# Nanobody design against Head decoration protein

Target, Head decoration protein: MTKRWIGAADVDITARGEQVVAHRSAATAVTDKVNVTSDGQTALAANADRICAVLVNDSDTDVYIKLGDTPAVGTGIKLNAYGGSFAITAANLYTGIVTAICASAEAKALLVTEF

Starting nanobody, numbered sequentially along its chain: QVQLVESGGGLVQAGDSLRLSCAASGRISSSYTLAWFRQAPGKEREFVAAIIWSDGKTYYADSVRGRFTISKDNAKNTVNLRMNSLKSEDTAIYYCAAGRIAYPDYIRNERNYNYWGQGTQVTVSS

Here is the predicted structure of the unmutated complex.
Amino acid sequence: MTKRWIGAADVDITARGEQVVAHRSAATAVTDKVNVTSDGQTALAANADRICAVLVNDSDTDVYIKLGDTPAVGTGIKLNAYGGSFAITAANLYTGIVTAICASAEAKALLVTEF
Amino acid sequence: QVQLVESGGGLVQAGDSLRLSCAASGRISSSYTLAWFRQAPGKEREFVAAIIWSDGKTYYADSVRGRFTISKDNAKNTVNLRMNSLKSEDTAIYYCAAGRIAYPDYIRNERNYNYWGQGTQVTVSS
């Protein structure tokens, strides 16, 4: 295979001139329930191999998440009570820490899946 | 989901050493902090020591610093507490706990731990 320079980088091409791409996939996933309180929690640790994550607020109070920053009630990405959700996918891939917090001193369920 | 089972408790003399072990069934994610808490008869449950699974950083209650050592074994999926120079004041039920804690300042707060073992008794006689 002879690579041909096209602009700033070499790319693999098919015999028809199409760019070759490879999609990452996972054979396993990690599923957990995070007890979120007003103290703030790690919802997902940094994971360089992450290709997808889904976070779902399964509680009666709003949960606030942040990508890579200190969580605070009323800032970041708000997951509304009773099913508010956020997904990290190839379109918005982020491999760092995700933090979460809510206004309640009692633990509130945040459901997380990562692969 | 993490299930925690403590072992290694027993009756020992003051000045002795003892090793507690906490076996985790299921996968411990790098987001977890593992900790030991203890509860003496008639007292509130109190923090003893913690270890952050991802980087191995450790934290100790002042009453045990220098005497107790918390460690982890990634291959065996266990957390250990080596207790040296035991005192009668160390008599308690010792609980292993796991939680996802964003800030070290809250690592001592038992409400932030959502998985708990059933406890193992440590009795230190004089």

All structures and binding outcomes described here are computed predictions, not measurements.

Step 1. N112G removes a side chain in the binder's CDR3 that hydrogen-bonds to target T37, D39 and Q41. With this change, the binder is predicted to grip the target far worse than the starting design, which remains the reference. The variant has no reliable modelled pose. An asparagine amide can both donate and accept hydrogen bonds, so it probably ties these three target residues to CDR3 in a way glycine cannot.

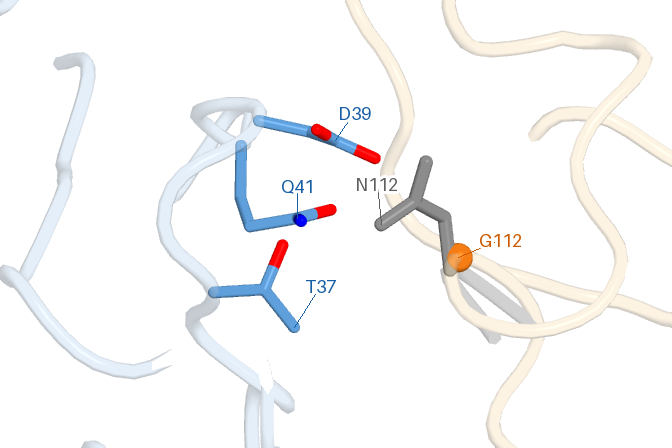
N112G laid onto the reference pose, with the old side chain in gray, the new residue in orange and target T37, D39 and Q41 in blue. Throughout, dashed lines are the polar contacts of just the one model drawn; the discussion ignores those that don't recur across predictions.

Step 2. R100H+N112G pairs the same glycine with a change at CDR3 R100, which forms a salt bridge with target D32, lies against V34 and T42, and hydrogen-bonds to the A43 backbone. For predicted binding, the pair is harmful, and it is dropped. No dependable pose emerges. The loss is smaller than with N112G alone, so histidine may offset some of the damage, though there are no contacts to show how.

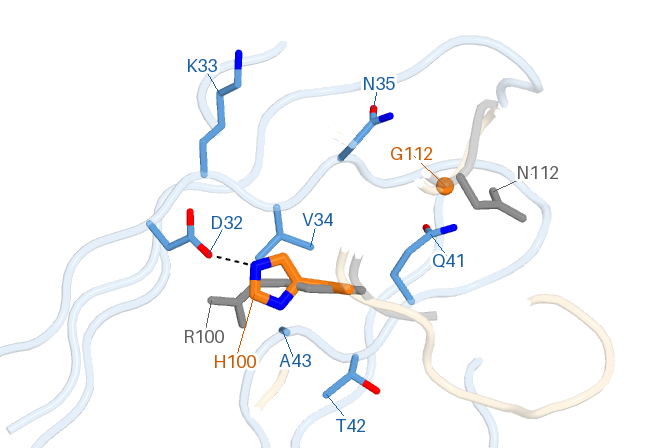
R100H+N112G near target D32, V34, Q41, T42 and A43.

Step 3. S31G+R100W replaces the same arginine along with CDR1 S31, which hydrogen-bonds to the backbone of target A45. The prediction is that this renders the binder less potent than the reference, which stands. The variant's placement is uncertain. Tryptophan is bulky and cannot form a salt bridge with target D32, while glycine lacks the serine hydroxyl, so either change could be responsible.

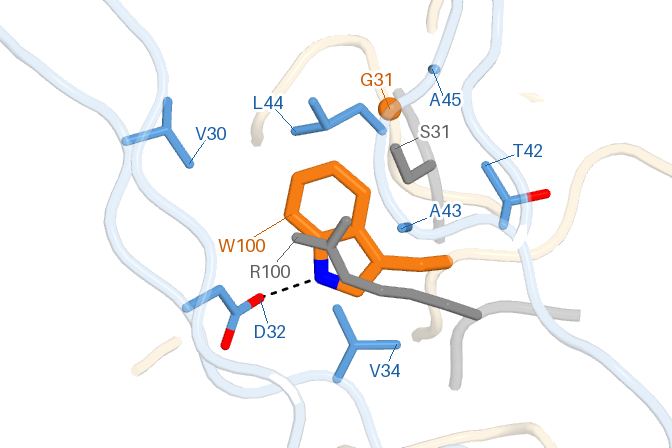
S31G+R100W with target D32, V34, T42, A43 and A45.

Step 4. R111Y+N112E alters two CDR3 neighbours: R111 forms a salt bridge with target D39 and touches A105, while N112 bonds to target T37, D39 and Q41. Predicted affinity worsens sharply, and neither change is kept. No trustworthy pose is found. Removing a positive charge and adding a negative one beside target D39 plausibly turns attraction into repulsion.

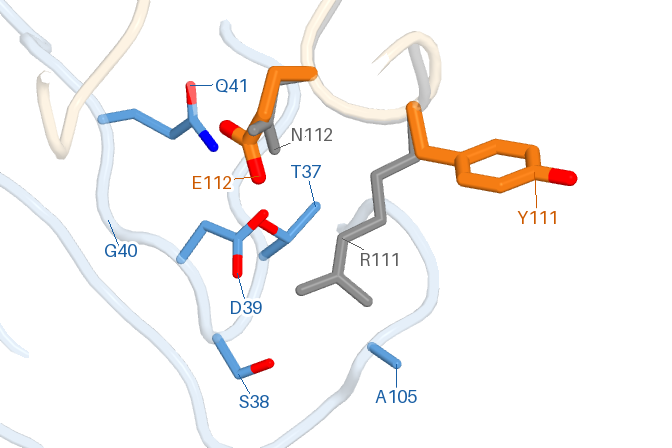
R111Y+N112E laid onto the reference pose beside target T37, D39, Q41 and A105.

Step 5. R27I+N112T changes CDR1 R27, which rests against target V30, and again replaces the amide facing target T37, D39 and Q41. If this pair is introduced, binding is expected to weaken, so the reference stays. The new contacts cannot be assigned. Threonine is polar but shorter than asparagine and may not reach all three partners, although a cost from R27I cannot be excluded.

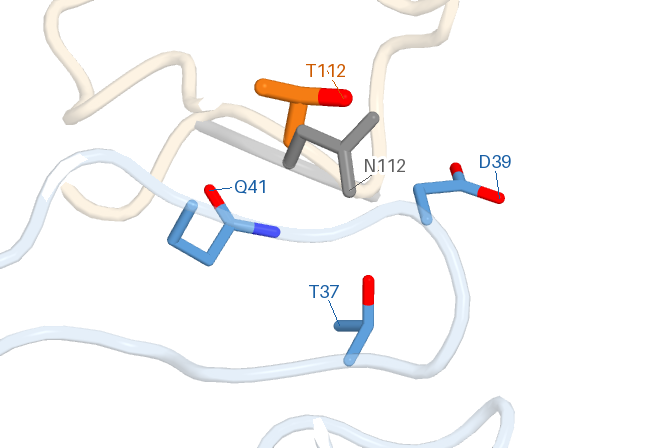
N112T laid onto the reference pose with target T37, D39 and Q41.

Step 6. S31R+Y115G replaces the serine bonded to the backbone of target A45 and the CDR3 tyrosine that hydrogen-bonds to target D32. The computed consequence for complex formation is a large loss, and the pair is discarded. The binder has no well-defined position. Arginine may be too large for the serine's site, and glycine gives up the tyrosine's bond while probably loosening the end of CDR3.

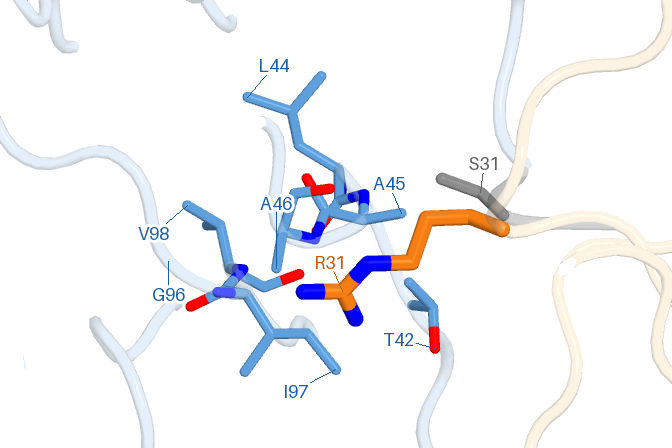
S31R laid onto the reference pose near target T42, L44, A45 and I97.

Step 7. S29R+R100H changes CDR1 S29, which has no consistent target contact, and R100, the salt-bridge partner of target D32. With these changes, the binder is predicted to grip the target better, and it becomes the reference. R29 lies against target V30 and forms salt bridges with D32 and E114. H100 hydrogen-bonds to target D32, touches V34 and Q41, and pairs backbone to backbone with T42. Binder Q1 and Y115 also gain bonds to the backbones of target T31 and K33, respectively. The changes may be complementary, with CDR1 taking over the charge pairing while the smaller histidine lets CDR3 settle against a target strand, but neither is tested alone.

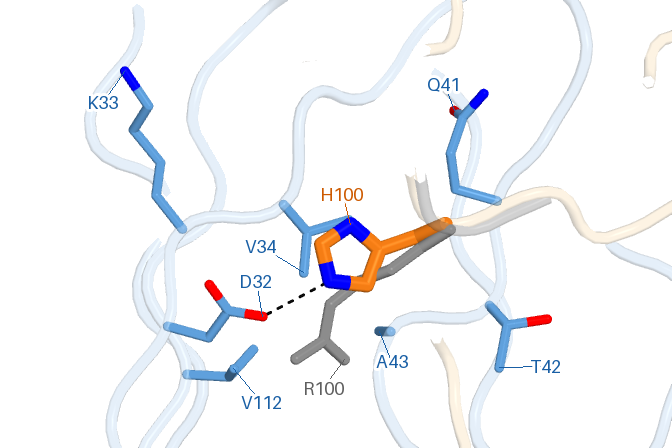
R100H among target D32, V34, Q41 and T42.

Step 8. H100I+N112Q replaces the histidine contacting target D32, V34, Q41 and T42, and lengthens the amide bonded to target T37, D39 and Q41. In the model, this renders the binder far less potent than the reference, which is retained. No reliable pose results. Isoleucine's side chain cannot hydrogen-bond, and glutamine's extra carbon may push its amide out of register with its partners.

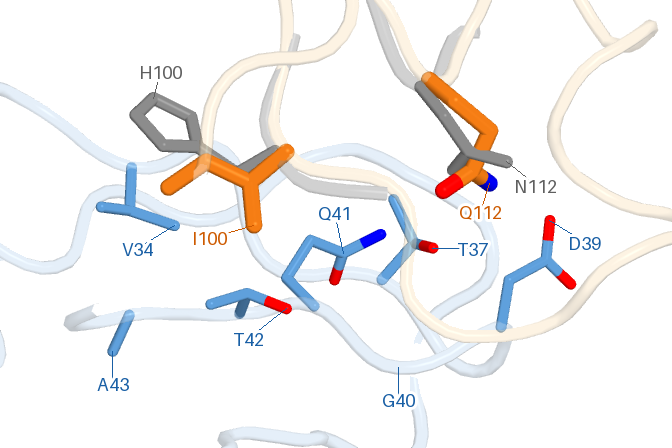
H100I+N112Q laid onto the reference pose with target V34, T37, D39, Q41 and T42.

Step 9. Y103W enlarges a CDR3 aromatic ring that sits against target T70 and P71. Computed affinity worsens, and the change is not kept. The complex is too uncertain to give contacts. The larger indole may fit this spot poorly, and added hydrophobic surface is of little use unless the target has room for it.

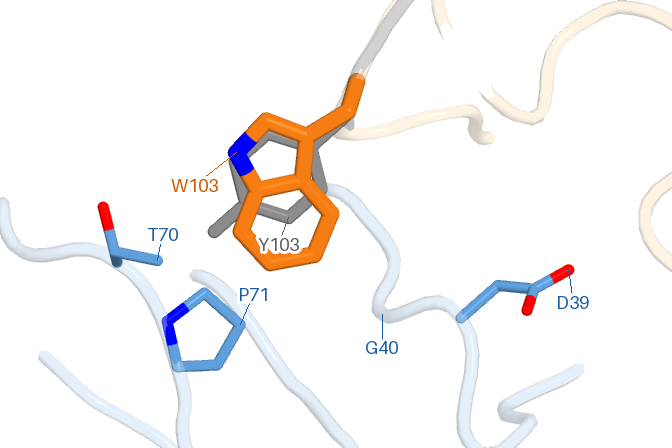
Y103W near target D39, G40, T70 and P71.

Step 10. Y103E+N114T replaces the same tyrosine and CDR3 N114, which hydrogen-bonds to the backbone of target K33 and touches N35. If both are introduced, binding is expected to improve, and this design becomes the reference. E103 only grazes target T70, so the aromatic contact appears dispensable. T114 fits against target K33 and N35 and bonds to the N35 backbone. Threonine favors extended conformations and plausibly suits a position alongside a target strand, although this step cannot divide the credit.

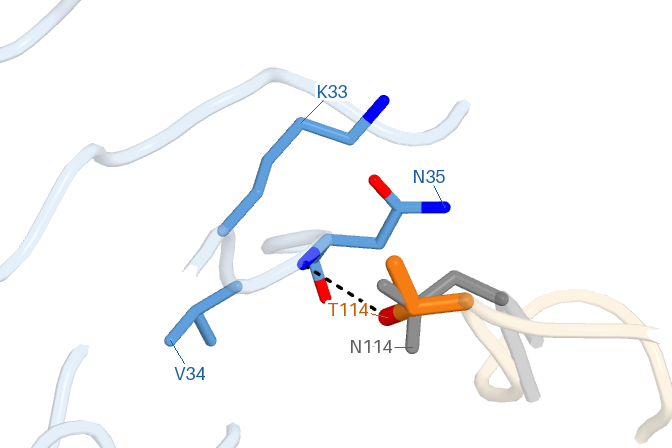
N114T beside target K33, V34 and N35.

Step 11. R29I+I101L replaces the arginine that touches target V30 and pairs with D32 and E114, plus a CDR3 isoleucine that just brushes target T42. The modelled effect on complex formation is a loss, so the reference holds. I29 still touches target V30 and D32 but forms no salt bridges. L101 gains a backbone bond to target T42 as binder H100 loses its own. Binder Q1 and R27 also lose their contacts with target T31 and V30. Hydrophobic contact at position 29 seems a poor substitute for charge, though L101 may share the blame.

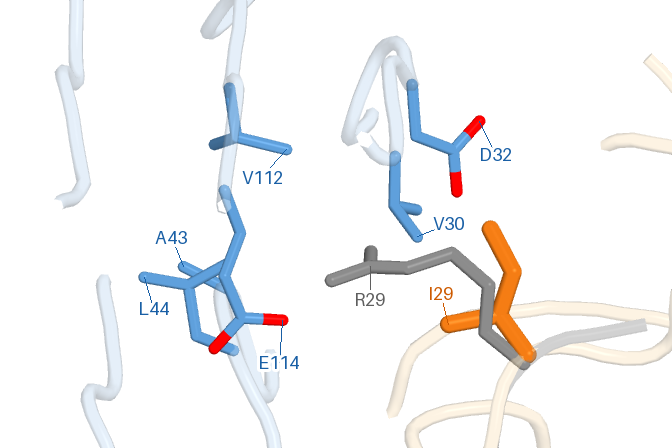
R29I with target V30, D32 and E114.

Step 12. R27K+T114L changes the arginine resting on target V30 and the threonine lying along target K33 and N35. With this pair, the binder is predicted to hold the target far less well, and both changes are dropped. Its pose is unresolved. Lysine preserves the charge, whereas leucine adds bulk and removes a hydroxyl, which makes T114L the likelier cause without proving it.

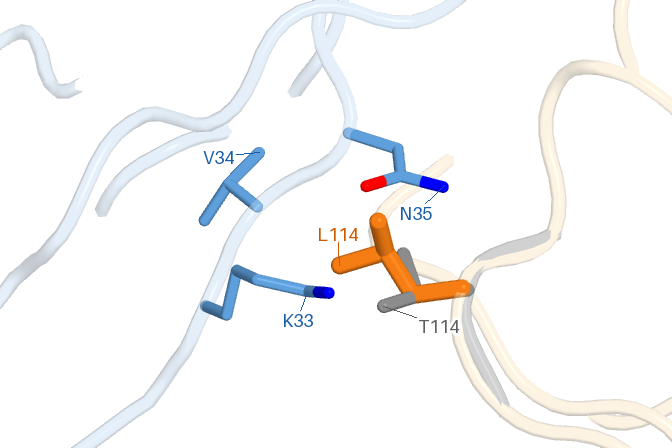
T114L laid onto the reference pose beside target K33, V34 and N35.

Step 13. R29N+S31D replaces the arginine paired with target D32 and E114, and the serine that now sits against target T42 and A45. For predicted binding, this is very harmful, and the reference is unchanged. No dependable arrangement appears. Both changes make CDR1 more negative, which probably disfavors its approach to the acidic patch on the target.

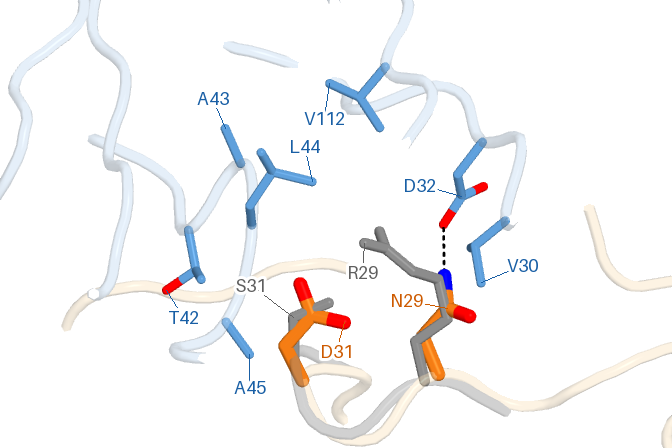
R29N+S31D near target V30, D32, T42 and A45.

Step 14. T114H puts a ring in place of the threonine that touches target K33 and N35 and bonds to the N35 backbone. This is expected to make the binder far less potent than the reference, so threonine stays. H114 still touches both target residues and hydrogen-bonds to N35, though no longer to its backbone. Binder Y115 loses its bond to the backbone of target K33, while binder H100 gains contact with target T42. The ring may disturb the fit along the strand, but these modest shifts do not fully explain so large a loss.

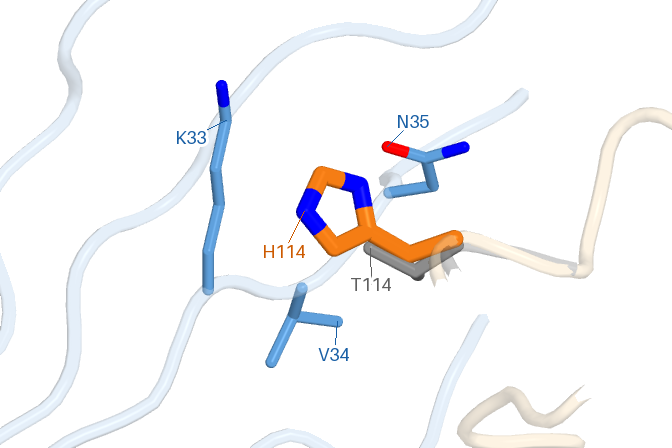
T114H with target K33, V34 and N35.

Step 15. R111P replaces the CDR3 arginine that forms a salt bridge with target D39, hydrogen-bonds to S38 and touches A105. Predicted affinity improves greatly, and the variant becomes the reference. The arginine's contacts disappear, as does the contact of binder S31 with target A45, but the backbones of binder P111 and Y113 both now bond to target N35. Proline restricts the backbone and may hold the loop in a shape that presents these groups. That appears to be worth more than a salt bridge from a long, flexible side chain.

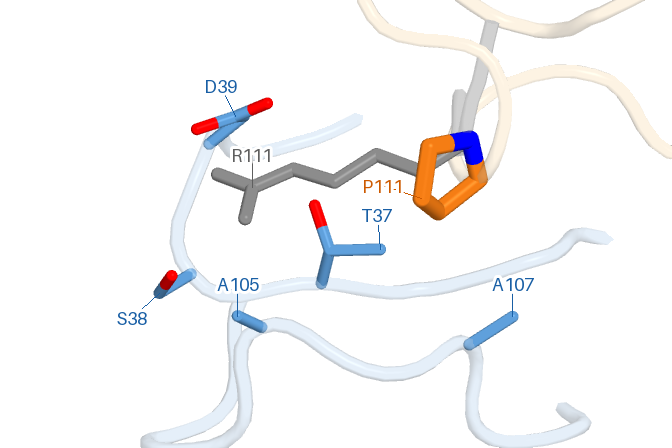
R111P near target T37, S38, D39, A105 and A107.

Step 16. T114N restores the starting asparagine in place of the threonine that lies against target K33 and N35 and bonds to the N35 backbone. If this reversal is made, binding is predicted to weaken greatly, so it is not kept. N114 touches target N35 but bonds to the K33 backbone instead. Binder Y113 loses its bond to target N35, and binder R29 trades its salt bridge with target E114 for a bond to the A43 backbone. This single change isolates the value of threonine in the current design. Together with the histidine and leucine variants, it suggests that a compact hydroxyl side chain best aligns CDR3 with this strand.

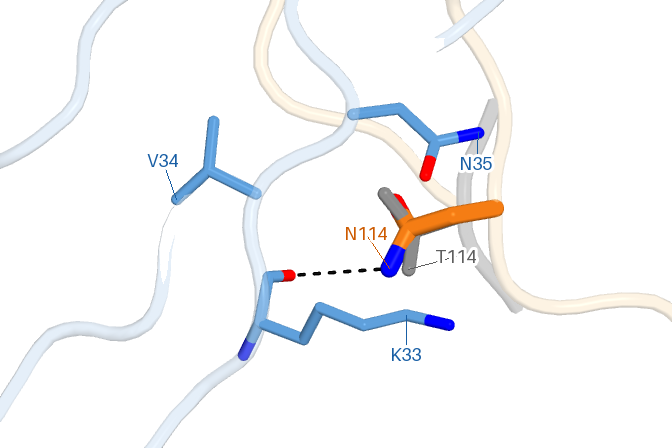
T114N alongside target K33, V34 and N35.

Step 17. R29K+Y32R changes two CDR1 residues: R29 touches target V30 and pairs with D32 and E114, while Y32 leans on and hydrogen-bonds to target D32. The predicted result for complex formation is a large loss, and the reference stands. The variant cannot be placed reliably. Extra positive charge is evidently not enough here. Lysine may not span two carboxylates as arginine does, and R32 may not reproduce the tyrosine's fit.

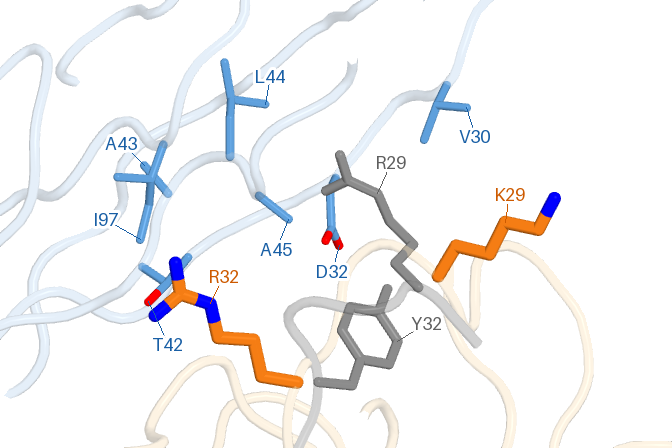
R29K+Y32R laid onto the reference pose near target V30, D32, T42 and A43.

Step 18. Y113I+Y115L replaces two CDR3 tyrosines: Y113 bonds through its backbone to target N35, and Y115 bonds to target D32 and the K33 backbone. With these changes, the binder is predicted to grip the target far worse, and neither is kept. No credible pose is obtained. Leucine cannot supply a side-chain bond to target D32, and losing the two rings may also unsettle the loop.

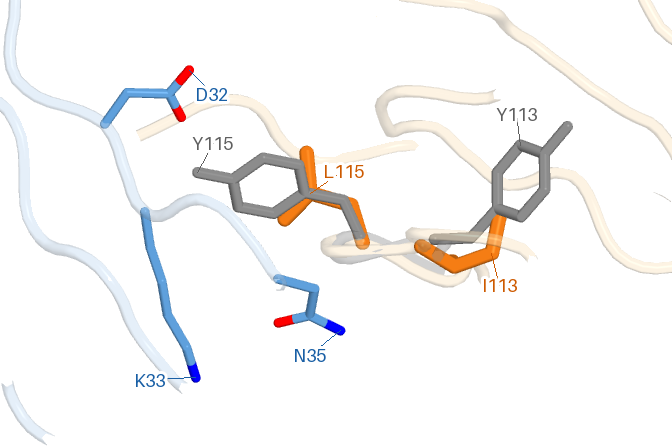
Y113I+Y115L laid onto the reference pose with target D32, K33 and N35.

The best design is the reference from step 15, carrying S29R+R100H+Y103E+R111P+N114T. It is predicted to bind far better than the starting nanobody, and its interface is modelled with confidence.

Final sequence: QVQLVESGGGLVQAGDSLRLSCAASGRIRSSYTLAWFRQAPGKEREFVAAIIWSDGKTYYADSVRGRFTISKDNAKNTVNLRMNSLKSEDTAIYYCAAGHIAEPDYIRNEPNYTYWGQGTQVTVSS

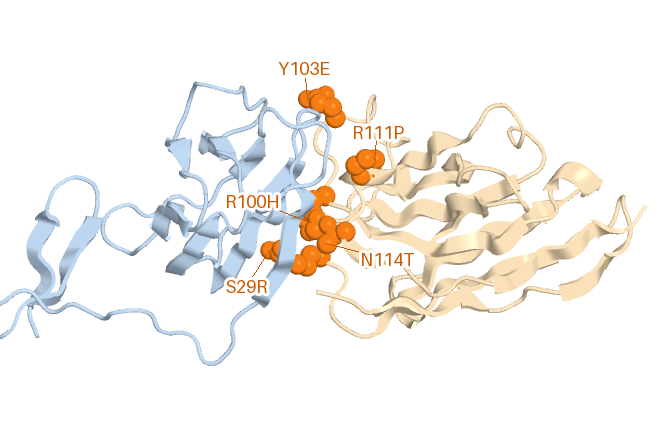
The whole final complex, with the target in pale blue, the binder in pale orange and the side chains that differ from the start as orange spheres.

The predictions favor a binder that meets the target's acidic D32 and E114 with well-placed polar groups. Arginine at binder position 29 reaches both, while binder Y32, H100 and Y115 surround target D32 with hydrogen bonds. Every variant that replaces one of these four fares worse, though always alongside a second change. Acidic or additional basic residues in CDR1 bring no benefit in the combinations tried.

Along the target strand from K33 to N35, the predictions favor loop shape and backbone hydrogen bonds. Proline at binder position 111 and threonine at 114 have the clearest support, each from a single change. Next to them, binder N112 links target T37, D39 and Q41, and no variant that replaces it matches its reference. Binder Y106 and N109 also contact target D39 but remain untested.

The modelled results argue against larger side chains at binder position 114, against replacing both tyrosines at 113 and 115 with aliphatic residues, and against tryptophan at 103, where no aromatic ring seems necessary. Overall, they favor one well-placed arginine in CDR1 and a constrained, hydrogen-bonding CDR3 over added bulk or added charge.